# Fitting a minibinder's sheet against a thioesterase helix

## The starting interface

The starting design was an 84-residue minibinder that laid its β-sheet against a thioesterase family protein from a Gammaproteobacteria bacterium. All structures and binding outcomes described here came from computation, and none was measured.

Target sequence: MHDHSAARNGIHVSTLRVVPEWLDYNGHMNVAYYSLAFDVAGENFVKELGMGEDYTARTRNSWMVVEAHITYQNEARLDEELRISSRALAASPKAAHLYQEMYRGEELLATQEQLVLHVSLETRRSSPFEAEVYANLEAAIGKQAHLAVPEWVGRTIGIRKKD

Starting design: MRRRVSLEEFWRLAEEAARKLEGFRAEIPGKPPIYVRAVPYPDDRRLLVASTDDGDKVYVVAPERELEKAFEEFRRQVEEVLSR

Predicted starting complex, target first:
Amino acid sequence: MHDHSAARNGIHVSTLRVVPEWLDYNGHMNVAYYSLAFDVAGENFVKELGMGEDYTARTRNSWMVVEAHITYQNEARLDEELRISSRALAASPKAAHLYQEMYRGEELLATQEQLVLHVSLETRRSSPFEAEVYANLEAAIGKQAHLAVPEWVGRTIGIRKKD
Amino acid sequence: MRRRVSLEEFWRLAEEAARKLEGFRAEIPGKPPIYVRAVPYPDDRRLLVASTDDGDKVYVVAPERELEKAFEEFRRQVEEVLSR
């Protein structure tokens, strides 16, 4: 995986490069690969919170996306460097509200808003975050809670009338 | 919104947050900005969390019936972080 990641002020950033396998026949990044890129960045973010493969092996817990909303703002093309930010907006003992933005330079290409649920692989039911992970999640939320709510958060799909 | 507070006022707000399951962000003179939050946790417990903008984190899992004792431990750990 050709990415670089870092966390700052509760916002985690990953970078990826658009490769030929990600393109449709029009030379633009296929919508499925936007989801993959967001997934790679999201996994890096949750690893910083203390989740991921080692956590799952130790606790038999994982996380599951139960709702996702993606907006596509601009196309991505071959060999472009994507910068993907990930942040947690809110949490409960068993769930987190995540938000991601994908950029080329300073140009917004796409956003993803997710509800994720912490689950036990033994019971196949939702389960509470382990205390350290929940604390990390709340700390990340707190570091960015003073920032404006992103414009794209909470949007619904619909046909809009002309202004 | 961040609150500029004395250390004494910070502790009053933190005790209130722990009792009411609330959170707040504070600026204390000479210290990094700090976020404090208390949230529900299973089995009649609370999770008390503090984090500073420069990366220090503290948490305590507090049984509701022992919240005062748990808050004393939380305070001790936060004081250690703030003294650096």

The sheet faced the target's helical stretch from A131 to K143. At one end, binder Y41 hydrogen-bonded to the backbone of target F129 and A131, and binder P42 rested against target P128. In the middle, binder V39, L47, V49, S51 and Y59 covered a largely nonpolar face made by target A131, Y134, A135 and A139. Binder R37 formed a salt bridge with target E138, and binder K57 a hydrogen bond with target N136. At the far end, binder R25 and Y35 met target G142.

Each design added mutations, always in the binder, to the current lead, meaning the best design up to that point.

## The central strands

The modeled complex suggested that T52Q, D53Q and V61W together greatly loosened binding relative to the starting design. Binder T52 and D53 had only grazed target K143, and binder V61 had grazed target A131. The variant could not be placed reliably on the target, so its contacts offered no explanation. A tryptophan in place of valine may have crowded the sheet.

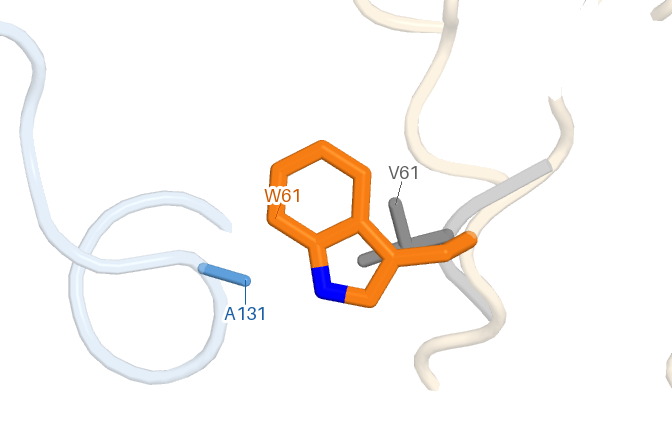
V61W overlaid on the earlier pose near target A131, with the old side chain gray, the new one orange and target residues blue. These views use one predicted model apiece and draw its polar contacts as dashes; only those that persist from model to model count as bonds in the text.

Checked in silico, L47F, S51D and K57R looked like a large downgrade, again without a dependable pose. Binder L47 had lain against target Y134 and A135, while binder S51 and K57 had touched target A139. A rigid ring and a carboxylate may both have been awkward on this alanine-rich face.

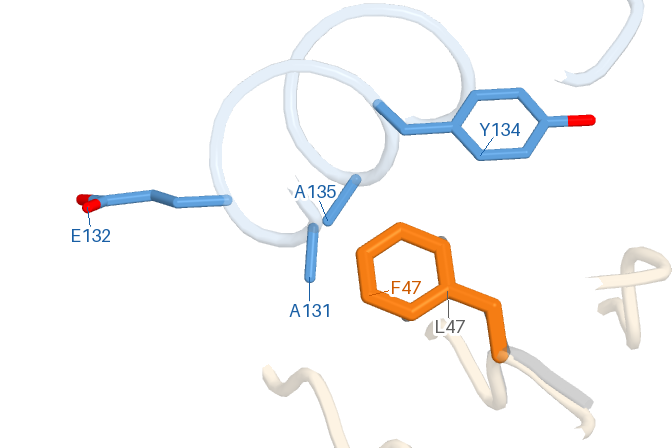
L47F overlaid on the earlier pose, with target A131, E132, Y134 and A135.

The affinity of the R2A, R25A and V49L variant was estimated to be far higher than that of the starting design, and it became the current lead. On strand 3, the leucine kept the valine's contact with target A135 and extended to A139, which binder S51 and K57 no longer touched. Binder Y35 gained target A139 and K143, and binder P42 gained target P93. Neither new alanine held a steady contact, so the hydrogen bond from binder R25 to target G142 was evidently dispensable. Alanines on a helix leave room for a longer partner, making leucine a plausible contributor, though it was not tested alone.

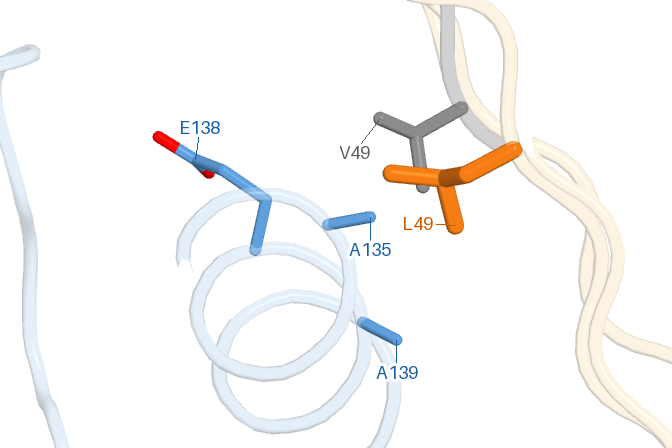
V49L beside target A135, E138 and A139.

In terms of predicted binding, A25Y, K57R and Y59W made the binder superior to the current lead, and all three were carried forward. Binder Y25 lay against target K143, whose long aliphatic stem suits an aromatic ring. Binder R57 kept the lysine's contact with target N136 and reached target E48, forming a salt bridge and a backbone hydrogen bond. Binder W59 covered target A131, E132 and A135, as the tyrosine had. Target K143 also gained a hydrogen bond from the backbone of binder T52 and a salt bridge with binder D53, while binder L47 lost touch with target A131. The improvement could not be assigned to one mutation.

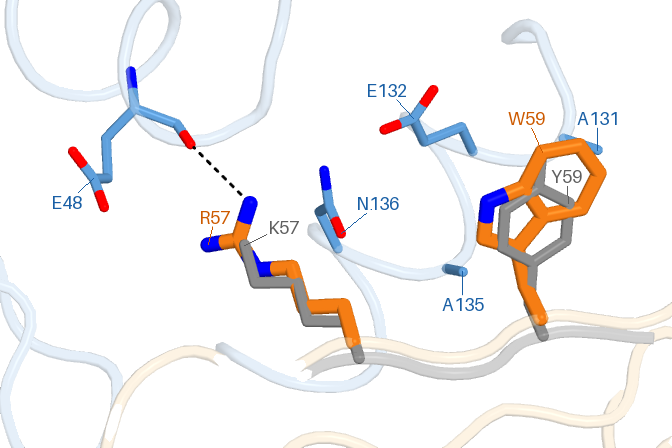
Y59W and K57R with target E48, A131, E132, A135 and N136.

## The flank around target K143

The computed outcome for Y25V, Y35F and S51T, compared with the current lead, was a large loss, with no trustworthy pose. All three binder positions had touched target K143: the tyrosines lay against it and the serine hydrogen-bonded to it. Valine and threonine branch close to the backbone, and may have fitted poorly around the lysine.

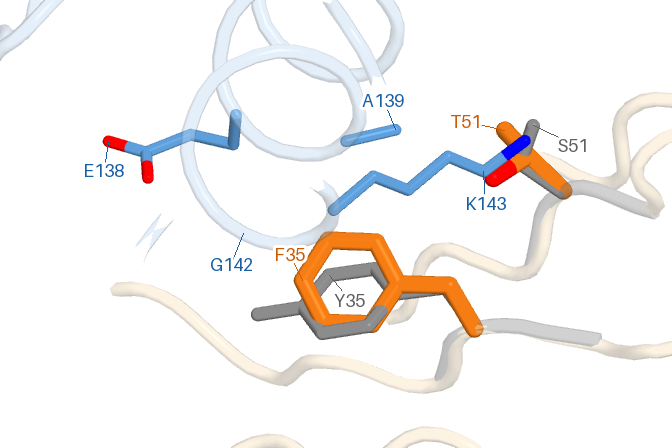
Y35F and S51T overlaid on the earlier pose, with target E138, A139, G142 and K143.

The model suggested that Y35F, S51Y and E72R sharply weakened binding, leaving the placement uncertain. Binder E72, on helix 2, had made no steady target contact. The other mutations removed the hydroxyl of binder Y35, which lay over target A139, G142 and K143, and replaced the serine bonded to that lysine. Y35F had now appeared in successive losses, but always with a change at position 51.

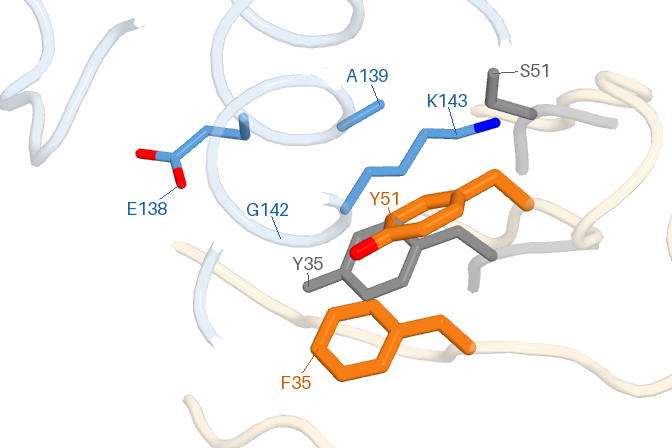
S51Y and Y35F with target E138, A139, G142 and K143.

Assessed computationally, Y35K and R57P looked like a severe downgrade and gave no settled pose. Lysine replaced a flat ring with a positive charge near target K143. Proline could not reproduce the arginine's reach to target E48 and, lacking a backbone NH, may also have disturbed the binder's strand 4.

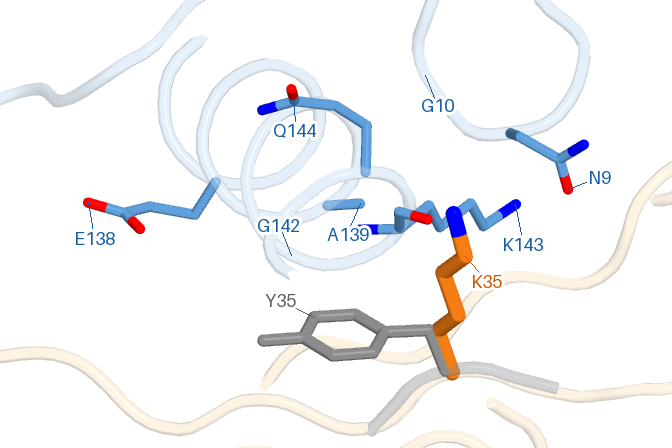
Y35K overlaid on the earlier pose near target E138, A139, G142 and K143.

With Y25R, Y35F and W59Y, affinity was estimated to be far below that of the current lead, and the pose was unresolved. Binder Y25 and Y35 had both contacted target K143, while binder W59 had covered target A131, E132 and A135. Because R25 and Y59 had both been present in the starting design, suspicion fell again on Y35F, although the surroundings had changed since then.

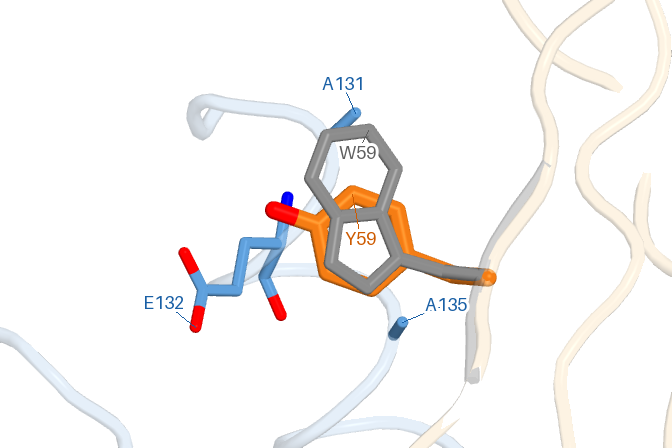
W59Y overlaid on the earlier pose, with target A131, E132 and A135.

For target binding, M1I, S51N and D53A presumably made the binder far inferior to the current lead, and no reliable complex emerged. Binder M1 had merely brushed target H146. The likelier damage was at target K143, since alanine could not keep the salt bridge of binder D53 and asparagine altered the hydrogen-bonding partner at position 51.

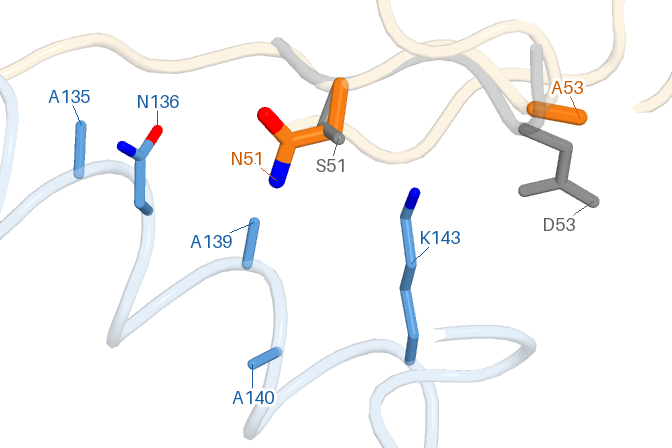
D53A and S51N overlaid on the earlier pose near target N136, A139, A140 and K143.

## Strands 2 and 4 along the helix

The predicted outcome for R57V and W59V was a wash, so the current lead stayed. Binder V57 gave up the bonds to target E48 and only skimmed N136, while binder V59 kept target A131 and A135 but lost E132. Binder L47 exchanged target Y134 for A131, and the backbone of binder M1 gained a hydrogen bond to target H146. Neither large side chain appeared essential, perhaps because valine favors β-strands and still covered the alanines.

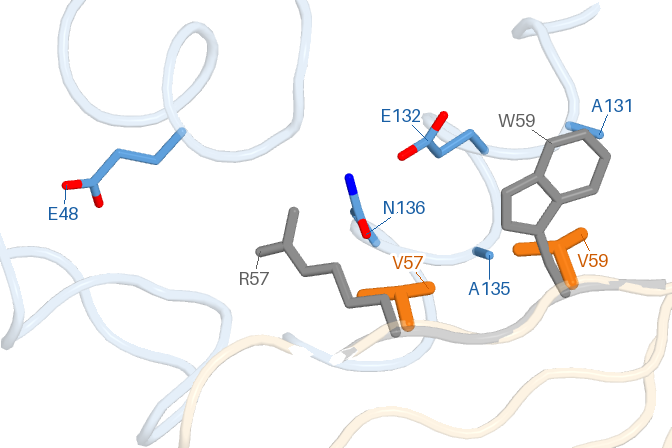
W59V and R57V with target E48, A131, E132, A135 and N136.

The modeling indicated that P40W and P42I loosened binding drastically, with no credible pose. Binder P42 had nestled against target P93 and P128, whereas binder P40 had scarcely reached target Y134. Prolines restrict the backbone, so replacing both may have reshaped the segment that presented binder Y41.

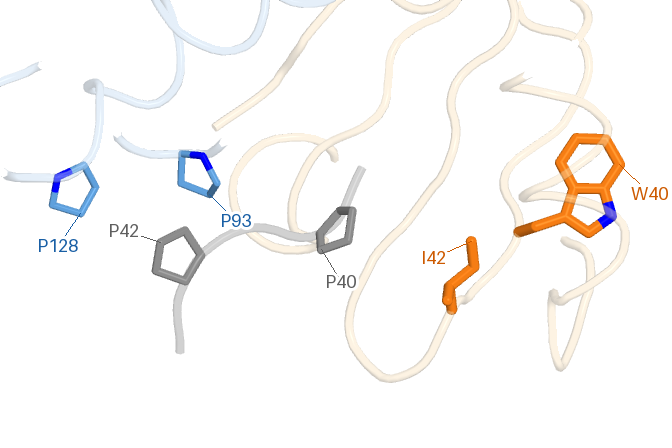
P42I and P40W overlaid on the earlier pose, with target P93 and P128.

Checked in silico, V39H and V61E looked like a major downgrade, and the binder's position was uncertain. Binder V39 had fitted against target Y134 and E138, and binder V61 had been at the margin of target A131. Both mutations replaced nonpolar, strand-favoring residues with polar ones, which could have harmed the sheet as well as the interface.

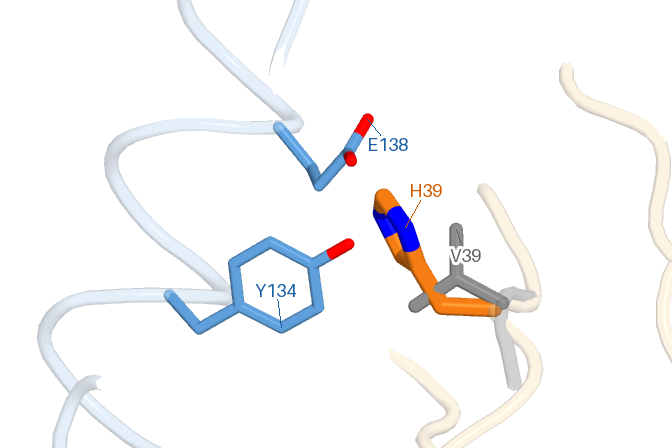
V39H overlaid on the earlier pose, with target Y134 and E138.

## Strand 3 and its neighbors

The affinity of the A2R and S51W variant was estimated to exceed that of the current lead, which it replaced. Where the serine had only hydrogen-bonded to target K143, the tryptophan contacted target A6, A7, E48, L49, N136, A139, A140 and K143, and held the lysine through a backbone hydrogen bond. Its broad indole apparently filled a recess between the helix and neighboring parts of the target.

The restored binder R2 hydrogen-bonded to the backbone of target R8, as did binder Y25. Binder D53 also touched that arginine, while binder R57 lost its salt bridge to target E48. The contacts pointed to the tryptophan as the main contributor, but neither mutation was tested alone.

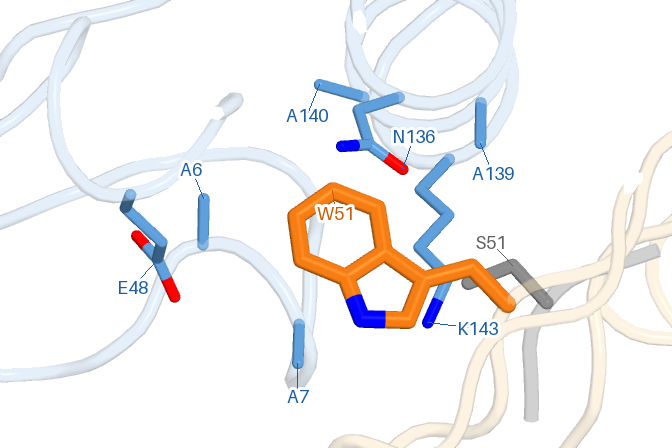
S51W among target A6, A7, E48, N136, A139, A140 and K143.

In predicted binding, Y35K and L49A left the binder far inferior to the current lead, without a dependable pose. Binder Y35 had covered target A139, G142 and K143, and binder L49 had spanned target A135 and A139. Together the mutations probably stripped much of the nonpolar cover from the helix.

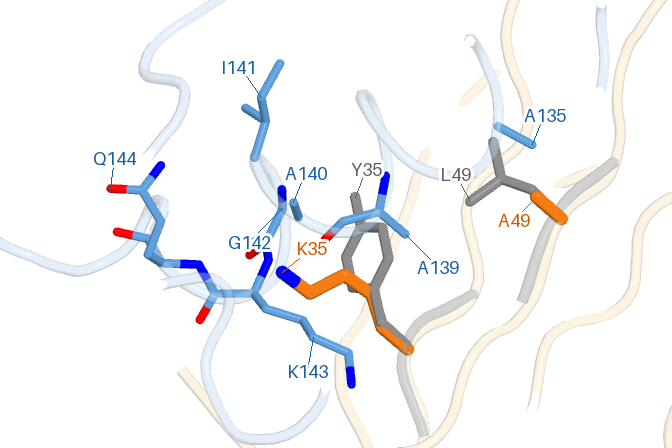
Y35K and L49A overlaid on the earlier pose near target A135, A139, G142 and K143.

The computed result for R37I and D53N was a large loss, with the placement again in doubt. Binder R37 had paired with target E138, and binder D53 with target K143. Asparagine preserves aspartate's shape but not its charge, so both salt bridges were removed at once, a plausible cause of the decline.

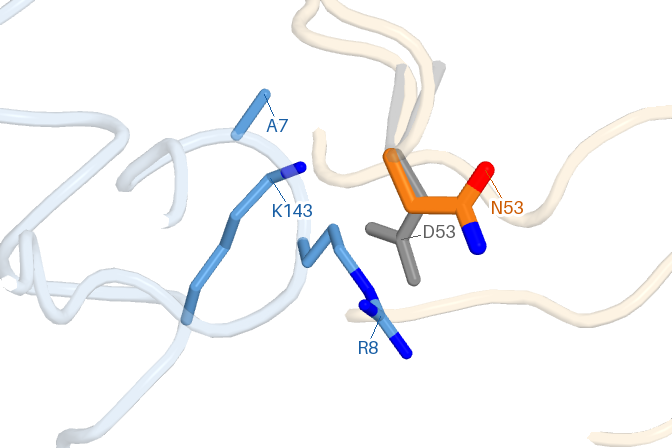
D53N overlaid on the earlier pose, with target A7, R8 and K143.

The model suggested that L49F, W51F and R57L greatly weakened binding, and it found no convincing pose. Phenylalanine may have been too bulky over target A135 and A139, yet too small for the recess that binder W51 had filled. Leucine could not keep the arginine's hydrogen bond to target E48, although valine had been tolerated there earlier.

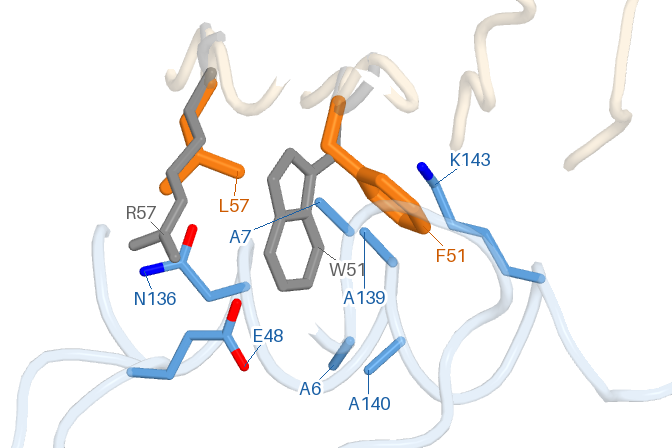
W51F and R57L overlaid on the earlier pose near target A6, A7, E48, N136, A140 and K143.

Evaluated computationally, R2W, L47A and R57K looked like a steep downgrade, with no reliable placement. The arginines had bonded to the backbones of target R8 and E48, but earlier leads had managed without either one. That made L47A the likeliest cause, since alanine would leave a gap over target Y134 and A135.

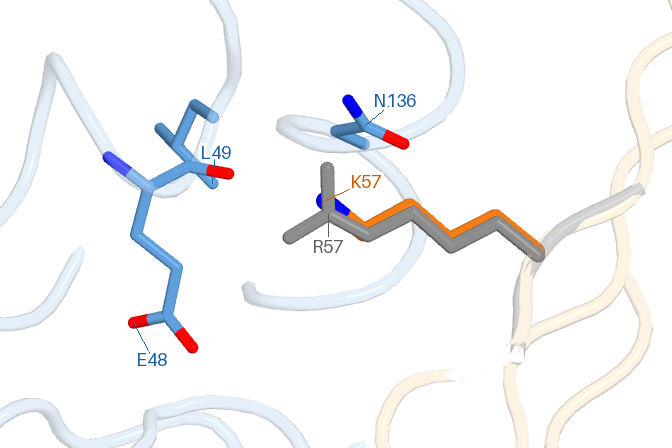
R57K overlaid on the earlier pose, with target E48, L49 and N136.

The affinity of the Y41R, L47F and L49F variant was estimated to be far below that of the current lead, and its pose was undetermined. Binder Y41 had combined backbone hydrogen bonds to target F129 and A131 with ring contacts to A131 and Y134, a fit that flexible arginine would struggle to copy. The phenylalanines may also have crowded each other over target A135.

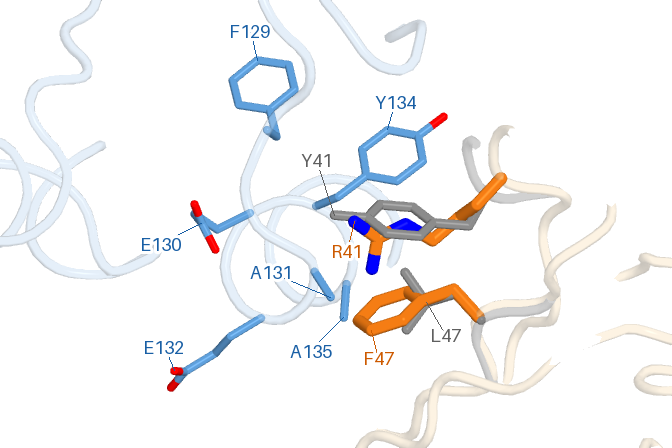
Y41R and L47F overlaid on the earlier pose near target F129, A131, Y134 and A135.

## What the target wants

The best design overall was the one produced by A2R and S51W. It differed from the start by R25Y, V49L, S51W, K57R and Y59W, had a confidently modeled interface, and was predicted to bind far better.

Final design: MRRRVSLEEFWRLAEEAARKLEGFYAEIPGKPPIYVRAVPYPDDRRLLLAWTDDGDRVWVVAPERELEKAFEEFRRQVEEVLSR

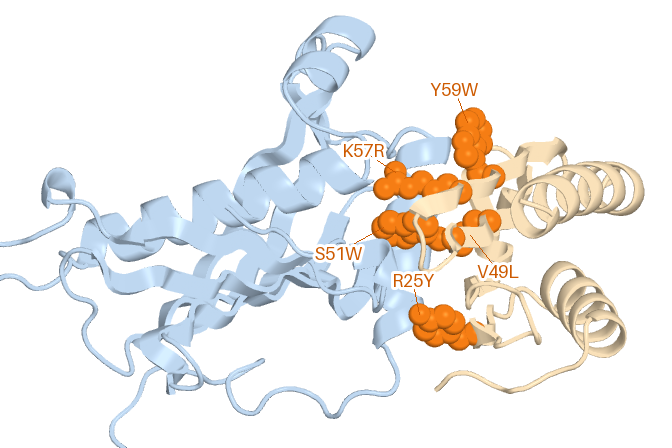
The final complex, with the target pale blue, the binder pale orange and side chains that differ from the start shown as orange spheres.

The predictions favored close nonpolar cover of the target helix, with valine at binder position 39 and leucines at 47 and 49 over target Y134, A135 and A139. They favored tryptophan at 51, in the recess beside target A140, and tyrosines at 25 and 35 around target K143. At the other end, binder Y41 and P42 held the target's backbone and prolines. Charge was favored where it had a partner, with binder R37 opposite target E138 and binder D53 opposite target K143. Binder positions 57 and 59 were more forgiving, accepting a pair of valines.

The predictions argued against shrinking the central leucines or exchanging them for rings, replacing binder Y35 or the strand 2 prolines, putting polar residues in place of the sheet's valines, and removing the salt bridges to the helix. Every loss involved several mutations, so these cautions applied more firmly to the combinations than to any single residue.